# Shaping a minibinder against a ubiquitin thioesterase

The binder covers two neighbouring surfaces of a ubiquitin thioesterase from Chromadorea: one face of a long helix near the N-terminus, and a patch of helices and loops where aromatic side chains lie among acidic ones. The binder is a 91-residue helical protein that meets this site mainly through its second and third helices. All complexes described here are models, and every binding outcome is a prediction drawn from them, not a measurement.

Target sequence: MSKPTEAKEIPKGNENDQLYSTDEQVDQQLTTNGAALIEQINKQKKEIEDEVRKEQALVAQKESISVLLNEYDRDKSAEYYQKSEELAKVYSFLRRIRGDGCCFYRALLCAQLEYILKDTEELARFTKVCKEWRQRLIKLGFPEFTTNDFCDWFDELLDSIAAGQYNENLLIEALNEEGRSNYYVTFFRLITSGYLRENAADYEGFIDGGRTMEQFCQCEIEPMFKDCDHLAIIALTNAIGVSIRIEYMDRTAALHHGWFYDFLVDKKLPRHFFLYRPGHYDIIYKT

Starting binder sequence: RREVRNAFRDRLEELKEEAAGSGFSKAAAEALEEMFARIEEVLEELEAEIDDDDDDDDDEEDERQLYFQIRMALFNAEQFLQEAIEAARRR

Folding the sequences together gives this model.
Amino acid sequence: MSKPTEAKEIPKGNENDQLYSTDEQVDQQLTTNGAALIEQINKQKKEIEDEVRKEQALVAQKESISVLLNEYDRDKSAEYYQKSEELAKVYSFLRRIRGDGCCFYRALLCAQLEYILKDTEELARFTKVCKEWRQRLIKLGFPEFTTNDFCDWFDELLDSIAAGQYNENLLIEALNEEGRSNYYVTFFRLITSGYLRENAADYEGFIDGGRTMEQFCQCEIEPMFKDCDHLAIIALTNAIGVSIRIEYMDRTAALHHGWFYDFLVDKKLPRHFFLYRPGHYDIIYKT
Amino acid sequence: RREVRNAFRDRLEELKEEAAGSGFSKAAAEALEEMFARIEEVLEELEAEIDDDDDDDDDEEDERQLYFQIRMALFNAEQFLQEAIEAARRR
Repeated sequence: MSKPTEAKEIPKGNENDQLYSTDEQVDQQLTTNGAALIEQINKQKKEIEDEVRKEQALVAQKESISVLLNEYDRDKSAEYYQKSEELAKVYSFLRRIRGDGCCFYRALLCAQLEYILKDTEELARFTKVCKEWRQRLIKLGFPEFTTNDFCDWFDELLDSIAAGQYNENLLIEALNEEGRSNYYVTFFRLITSGYLRENAADYEGFIDGGRTMEQFCQCEIEPMFKDCDHLAIIALTNAIGVSIRIEYMDRTAALHHGWFYDFLVDKKLPRHFFLYRPGHYDIIYKT
Repeated sequence: RREVRNAFRDRLEELKEEAAGSGFSKAAAEALEEMFARIEEVLEELEAEIDDDDDDDDDEEDERQLYFQIRMALFNAEQFLQEAIEAARRR
């Protein structure tokens, strides 16, 4: 479903109009934004340093879906065990993604890249969409120097795939190199932000705390290691034109979304499938 | 490697020059100065890694992480600079 949930009342229009902002209000916003960006720089530096020491692969090898049956006790976690049994009837494999706040972006990236290795028509479509995002981002006012760099990294990846330079093993190796994988994840974060900014009128009412779409994107979407929320999933799937299904292995999420949820683009059936556990996404495969 | 490091230093100096030429509020100028200082710190770390002059795989991955950090910090600094310039034009 493309709309955010109804967990929060849509903010009523406030009486303050942007036409009446004072110099003092603008300076206060700049101070707040500056402090937030400084904190992000410091936090990202620390998080990257901490991630270098972790032994968990960014993108693991596929394993049998049956491992889920070993993770949940039939008696103590009967509902989750039953969901695991249902998943095992539909899916064959699971691929674990490192739980570092980027996991949804990296999971979808991996799944889509695996798919285009085998489907030249989708490779051509996806390449066109991704290359067009460069100019859309620049038009939105994203910093040109760095935005062009992130786009160049992603364009080079797609061109290398088109030139036949990757198989599945080489792709997984590349996605496990943090110094490359993080560039690709950042590209996905930027186009997610770009989609939300282009469509702010449709989505701004679902952002909490009275933040503008620009503030939300700067604080929650564009920075590395920020968890992906429902709005970000809607935005990214639409930005790349790919339908997905998320299977929820979590009672709280299931009460809110059901035990699975389809993010459909152009009414097409889901192409990629993910397993959600609190704060975490892994890839699941039917074949 | 050294050409990418030089491009980062060139970009940082361009941003500093653009910031110095603008009539920012005190708060905006202080925030930019801190952002530039953080970028300088990462560039110094990168230069230390390059000075090792070793093609060890661990050294290359460490350098790539520093390159990534620098790019993210430059992204943030330029984004804020654009906002500060826009605010200054409104005055």

Each step mutates the current lead, initially the starting binder, and is compared with it. Mutations carry forward only when they improve the prediction.

## 1. F75W/R91H

The F75W/R91H variant is predicted to bind far worse and cannot be placed reliably on the target. In the current lead, F75 of helix 3 nestles among target F142, P143, T146, L190 and E222, while the terminal R91 forms a salt bridge with target D27. Tryptophan may overfill the site around F75, although the mutations are not separated.

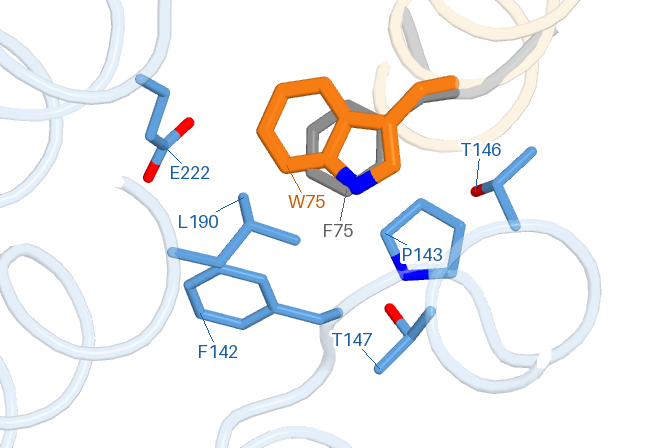
F75W beside target F142, P143, T146, L190 and E222, with the old side chain gray, the new one orange and target residues blue. Here and below, any dashes link polar atoms that lie close in one sampled model; some don't hold up in repeat predictions, and the text doesn't count them.

## 2. M35A/E78P

With M35A/E78P, predicted binding is much worse, and no dependable complex emerges. M35 on helix 2 normally lies against target G34, L37, I38 and I41, and E78 touches target P143. Alanine gives up most of that hydrophobic reach, while proline, lacking a backbone amide hydrogen, may disrupt helix 3.

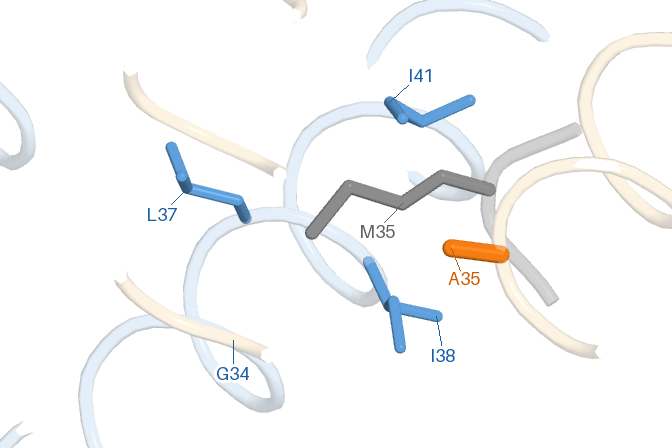
M35A, overlaid on the earlier design's pose, near target G34, L37, I38 and I41.

## 3. Q69N/F80P

Q69N/F80P is also predicted to bind far worse, leaving the binder's position uncertain. Asparagine shortens a side chain that reaches target K45. The likelier culprit is proline, which both interrupts helix 3 and removes the ring covering target L30, N33, G34 and L37.

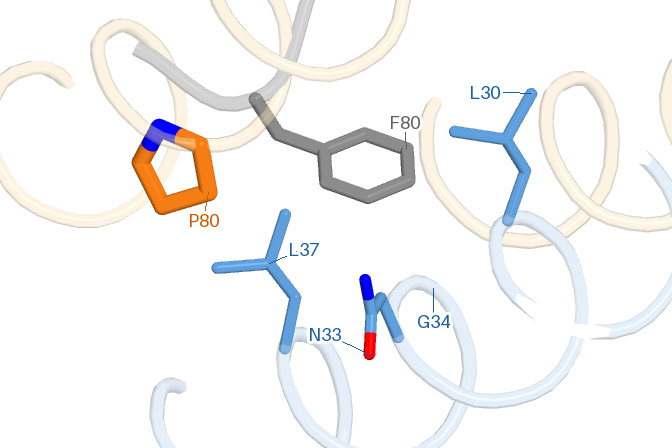
F80P beside target L30, N33, G34 and L37.

## 4. F75M/E83K

For F75M/E83K, the prediction is worse binding. M75 retains target P143, T146 and L190 but loses F142 and E222, suggesting that a flexible chain fills this site less fully than a ring. K83 trades hydrogen bonds with target N33 and Q218 for a salt bridge with E214. Binder M72 gains contact with target Q44, but the gains evidently do not offset the losses.

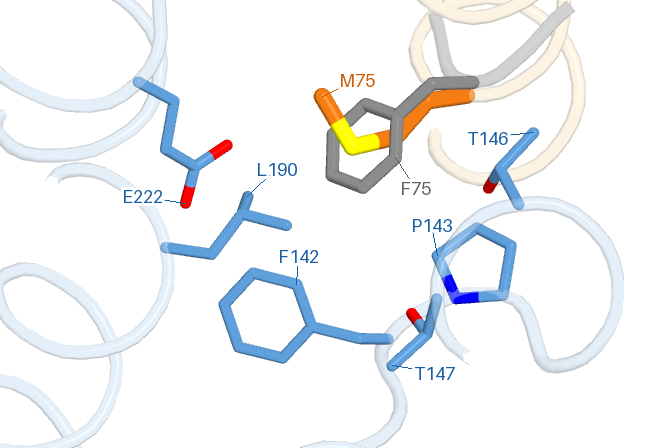
F75M among target F142, P143, T146, L190 and E222.

## 5. E78K/E83I

The E78K/E83I pair is expected to bind much worse and yields no trustworthy arrangement. Lysine reverses the charge next to target P143, and isoleucine cannot reproduce E83's hydrogen bonds to target N33 and Q218. Losing those bonds may contribute, as in step 4, but neither mutation is tested alone.

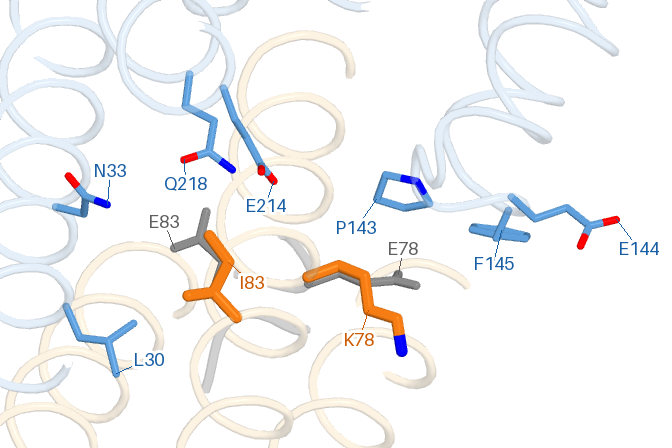
E83I and E78K near target N33, P143, E214 and Q218.

## 6. E45D

E45D leaves predicted binding essentially unchanged. On helix 2, E45 forms a salt bridge with target K45 but also lies near the like-charged E49. The shorter aspartate loses both interactions and only grazes K45. Attraction and repulsion may cancel, or neither may matter much. The current lead keeps E45.

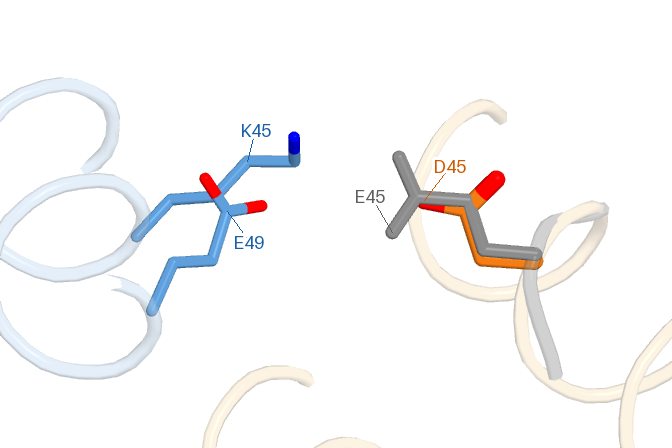
E45D beside target K45 and E49.

## 7. R11Y/F68Y

A far worse binder is predicted for R11Y/F68Y, with no well-defined docking. R11 on helix 1 leans against target F145, while F68 on helix 3 sits among target I48, F150, N182, Y183 and M224. Tyrosine's hydroxyl could be difficult to accommodate at position 68, though the replacement of R11 may also be responsible.

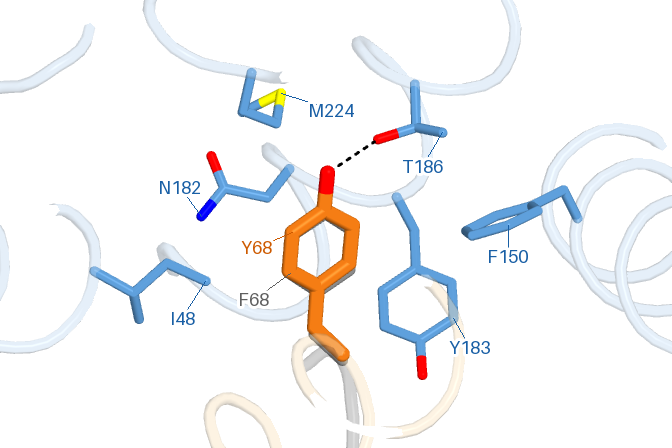
F68Y among target I48, F150, N182, Y183 and M224.

## 8. Q69S/A84P

Q69S/A84P is predicted to bind much worse. S69 loses target K45 and merely brushes I48, whereas P84 makes fuller contact with target L30 than alanine does. Elsewhere, binder S25 and E78 gain hydrogen bonds to target D27 and T146, but binder M35 and N76 lose target I41, and F75 loses E222. Such scattered changes suggest a shifted interface, perhaps because proline distorts helix 3.

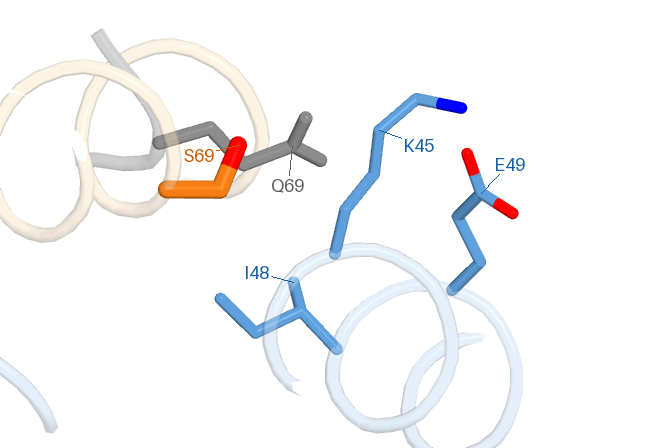
Q69S near target K45, I48 and E49.

## 9. R71M/F80Y

The R71M/F80Y variant is predicted to bind better and becomes the current lead. M71 surrenders arginine's salt bridge with target D149 and hydrogen bond to Y183, yet still touches both residues and F150, and now reaches F145 and T146. A nonpolar chain plausibly suits these aromatic surroundings. Y80 preserves the phenylalanine's contacts and adds a hydrogen bond to the backbone of target L30. Binder Q69 and N76 also gain hydrogen bonds, to target K45 and Q40 respectively. Either mutation, or both, could account for the improvement.

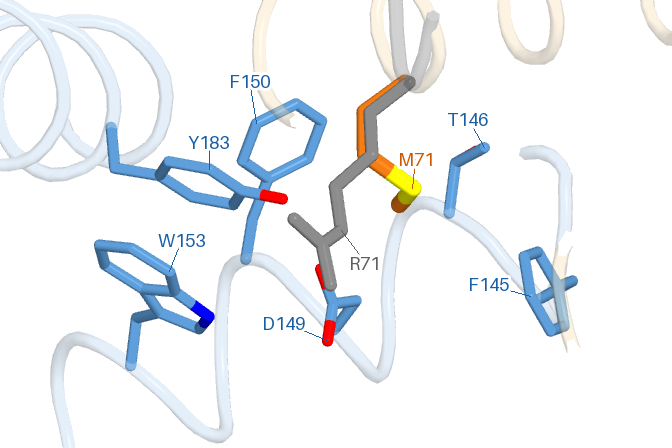
R71M beside target F145, T146, D149, F150 and Y183.

## 10. E61K/F75I

Predicted binding becomes far worse with E61K/F75I, and the modelled placement is unreliable. E61 only skims target E177 and E178, so lysine might seem a sensible partner for these acids. Branched isoleucine, however, may fit poorly where F75 spans target F142, P143 and L190, which would agree with the other replacements at this position.

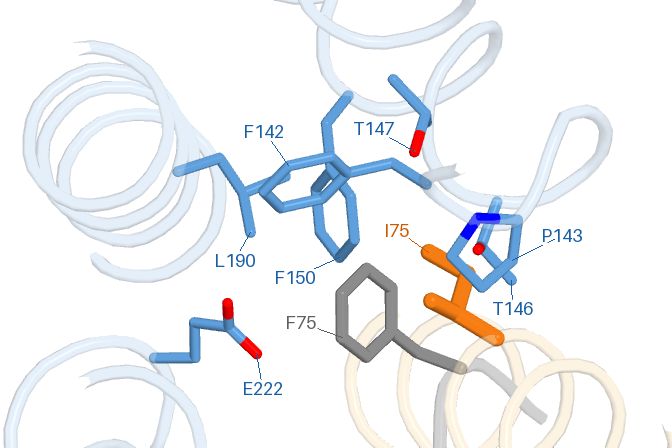
F75I, overlaid on the earlier design's pose, near target F142, P143, T146, L190 and E222.

## 11. F68N

F68N alone is predicted to bind far worse, with no credible complex. Small, polar asparagine cannot replace the ring's broad contact with target I48, F150, N182, Y183 and M224. This single mutation implicates F68 as an anchor of the interface.

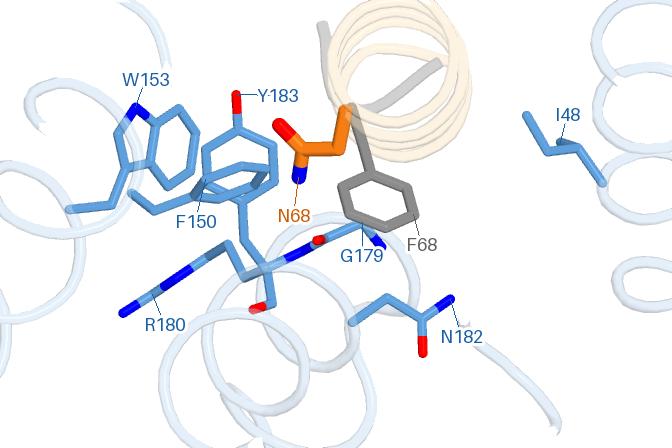
F68N near target I48, F150, N182 and Y183.

## 12. N76I

With N76I, the binder is predicted to bind better, and this variant takes over as the current lead. N76 lies against target L37 and I41 and hydrogen-bonds to Q40. Isoleucine gives up the bond but touches all three residues, probably matching the hydrophobic helix face more closely. Farther away, binder A27 meets target T31, Q65 loses target E178, and E61 approaches that same like-charged residue.

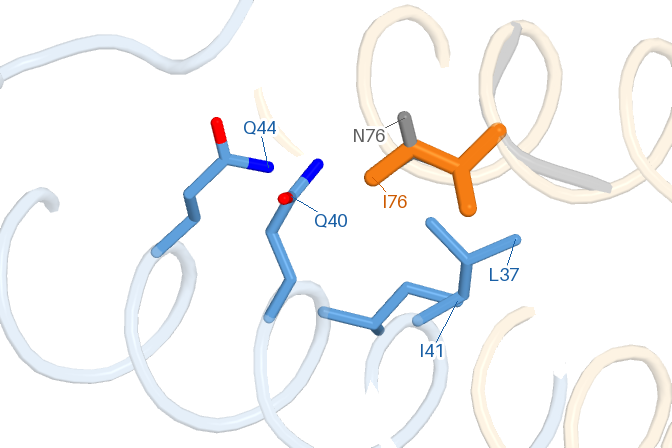
N76I beside target L37, Q40, I41 and Q44.

## 13. F68W/M71R

F68W/M71R is expected to bind worse. W68 gains contact with target Q44 and hydrogen bonds to T186 and Y183, but loses F150. R71 recovers its salt bridge with target D149 and hydrogen bond to Y183 while leaving F145 and T146. The added polar bonds apparently fail to repay the lost nonpolar contact, though the cost cannot be assigned to either position.

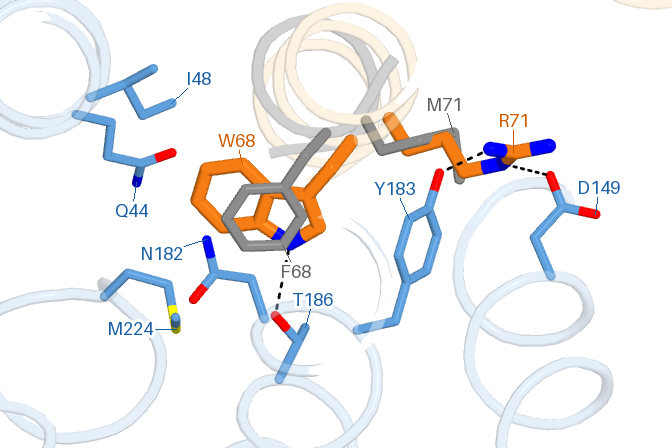
F68W and M71R among target Q44, I48, D149, Y183, T186 and M224.

## 14. R91S

R91S is predicted to bind about as well as the current lead and is not retained. Serine loses the salt bridge with target D27 and scarcely reaches D23, which arginine touches. This terminal ion pair therefore seems dispensable, making F75W the more probable cause of the decline in step 1.

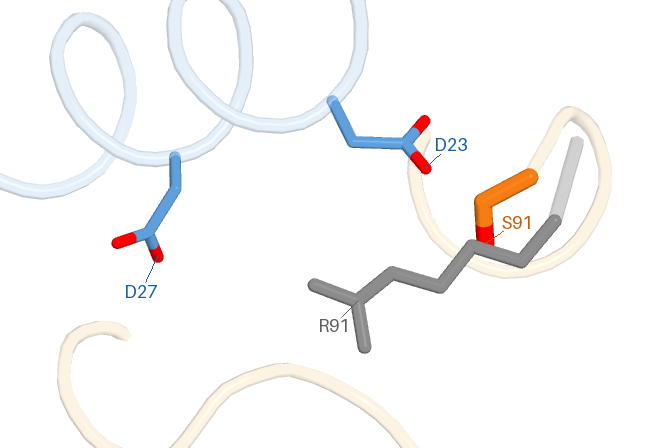
R91S near target D23 and D27.

## 15. M72H/Q79R

Better binding is predicted for M72H/Q79R, and both mutations are kept. M72 makes only glancing contacts, whereas H72 settles against target F150, T186, P223 and M224 and hydrogen-bonds to the E222 backbone. R79 keeps target P143, replaces glutamine's hydrogen bond to E222 with a salt bridge, and hydrogen-bonds to Q218 and the E214 backbone, despite approaching the positive R197. Binder E41 also pairs with target K45. A better-filled site at 72 and charge complementarity at 79 are both plausible explanations.

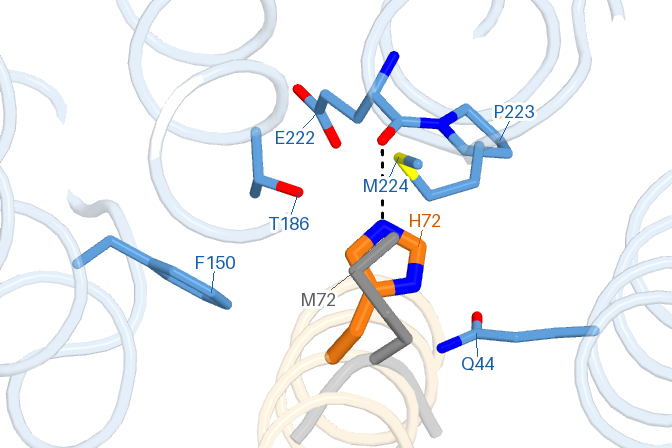
M72H among target F150, T186, E222, P223 and M224.

## The resulting design and what the target favors

The best design carries R71M/M72H/N76I/Q79R/F80Y, all on helix 3. It is predicted to bind far better than the starting binder, with a confidently modelled interface.

Final binder sequence: RREVRNAFRDRLEELKEEAAGSGFSKAAAEALEEMFARIEEVLEELEAEIDDDDDDDDDEEDERQLYFQIMHALFIAERYLQEAIEAARRR

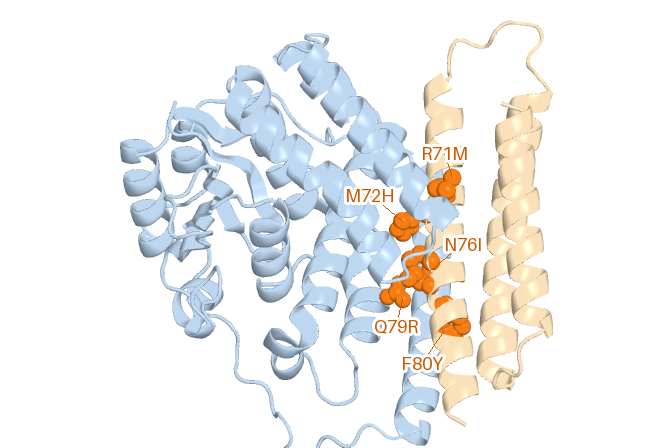
The final complex, with the target pale blue, the binder pale orange and side chains differing from the start as orange spheres.

The predictions favor phenylalanine at binder position 68, against target F150, Y183 and M224, and at 75, against F142, P143 and L190. Target L37 is best met by a hydrophobic side chain such as I76, with M35 alongside. Supported only in pairs are methionine at 71 with tyrosine at 80, and histidine at 72 with arginine at 79, the latter two engaging target E222.

Every variant that replaces F68, F75 or E83, or puts proline in helix 3, is predicted to bind worse, so these changes are best avoided, although most are tested only in combination. The salt bridges from positions 45 and 91 appear to matter little. Overall, the models favor an unbroken third helix with closely fitting aromatic and nonpolar side chains, and polar bonds that supplement this fit without displacing it.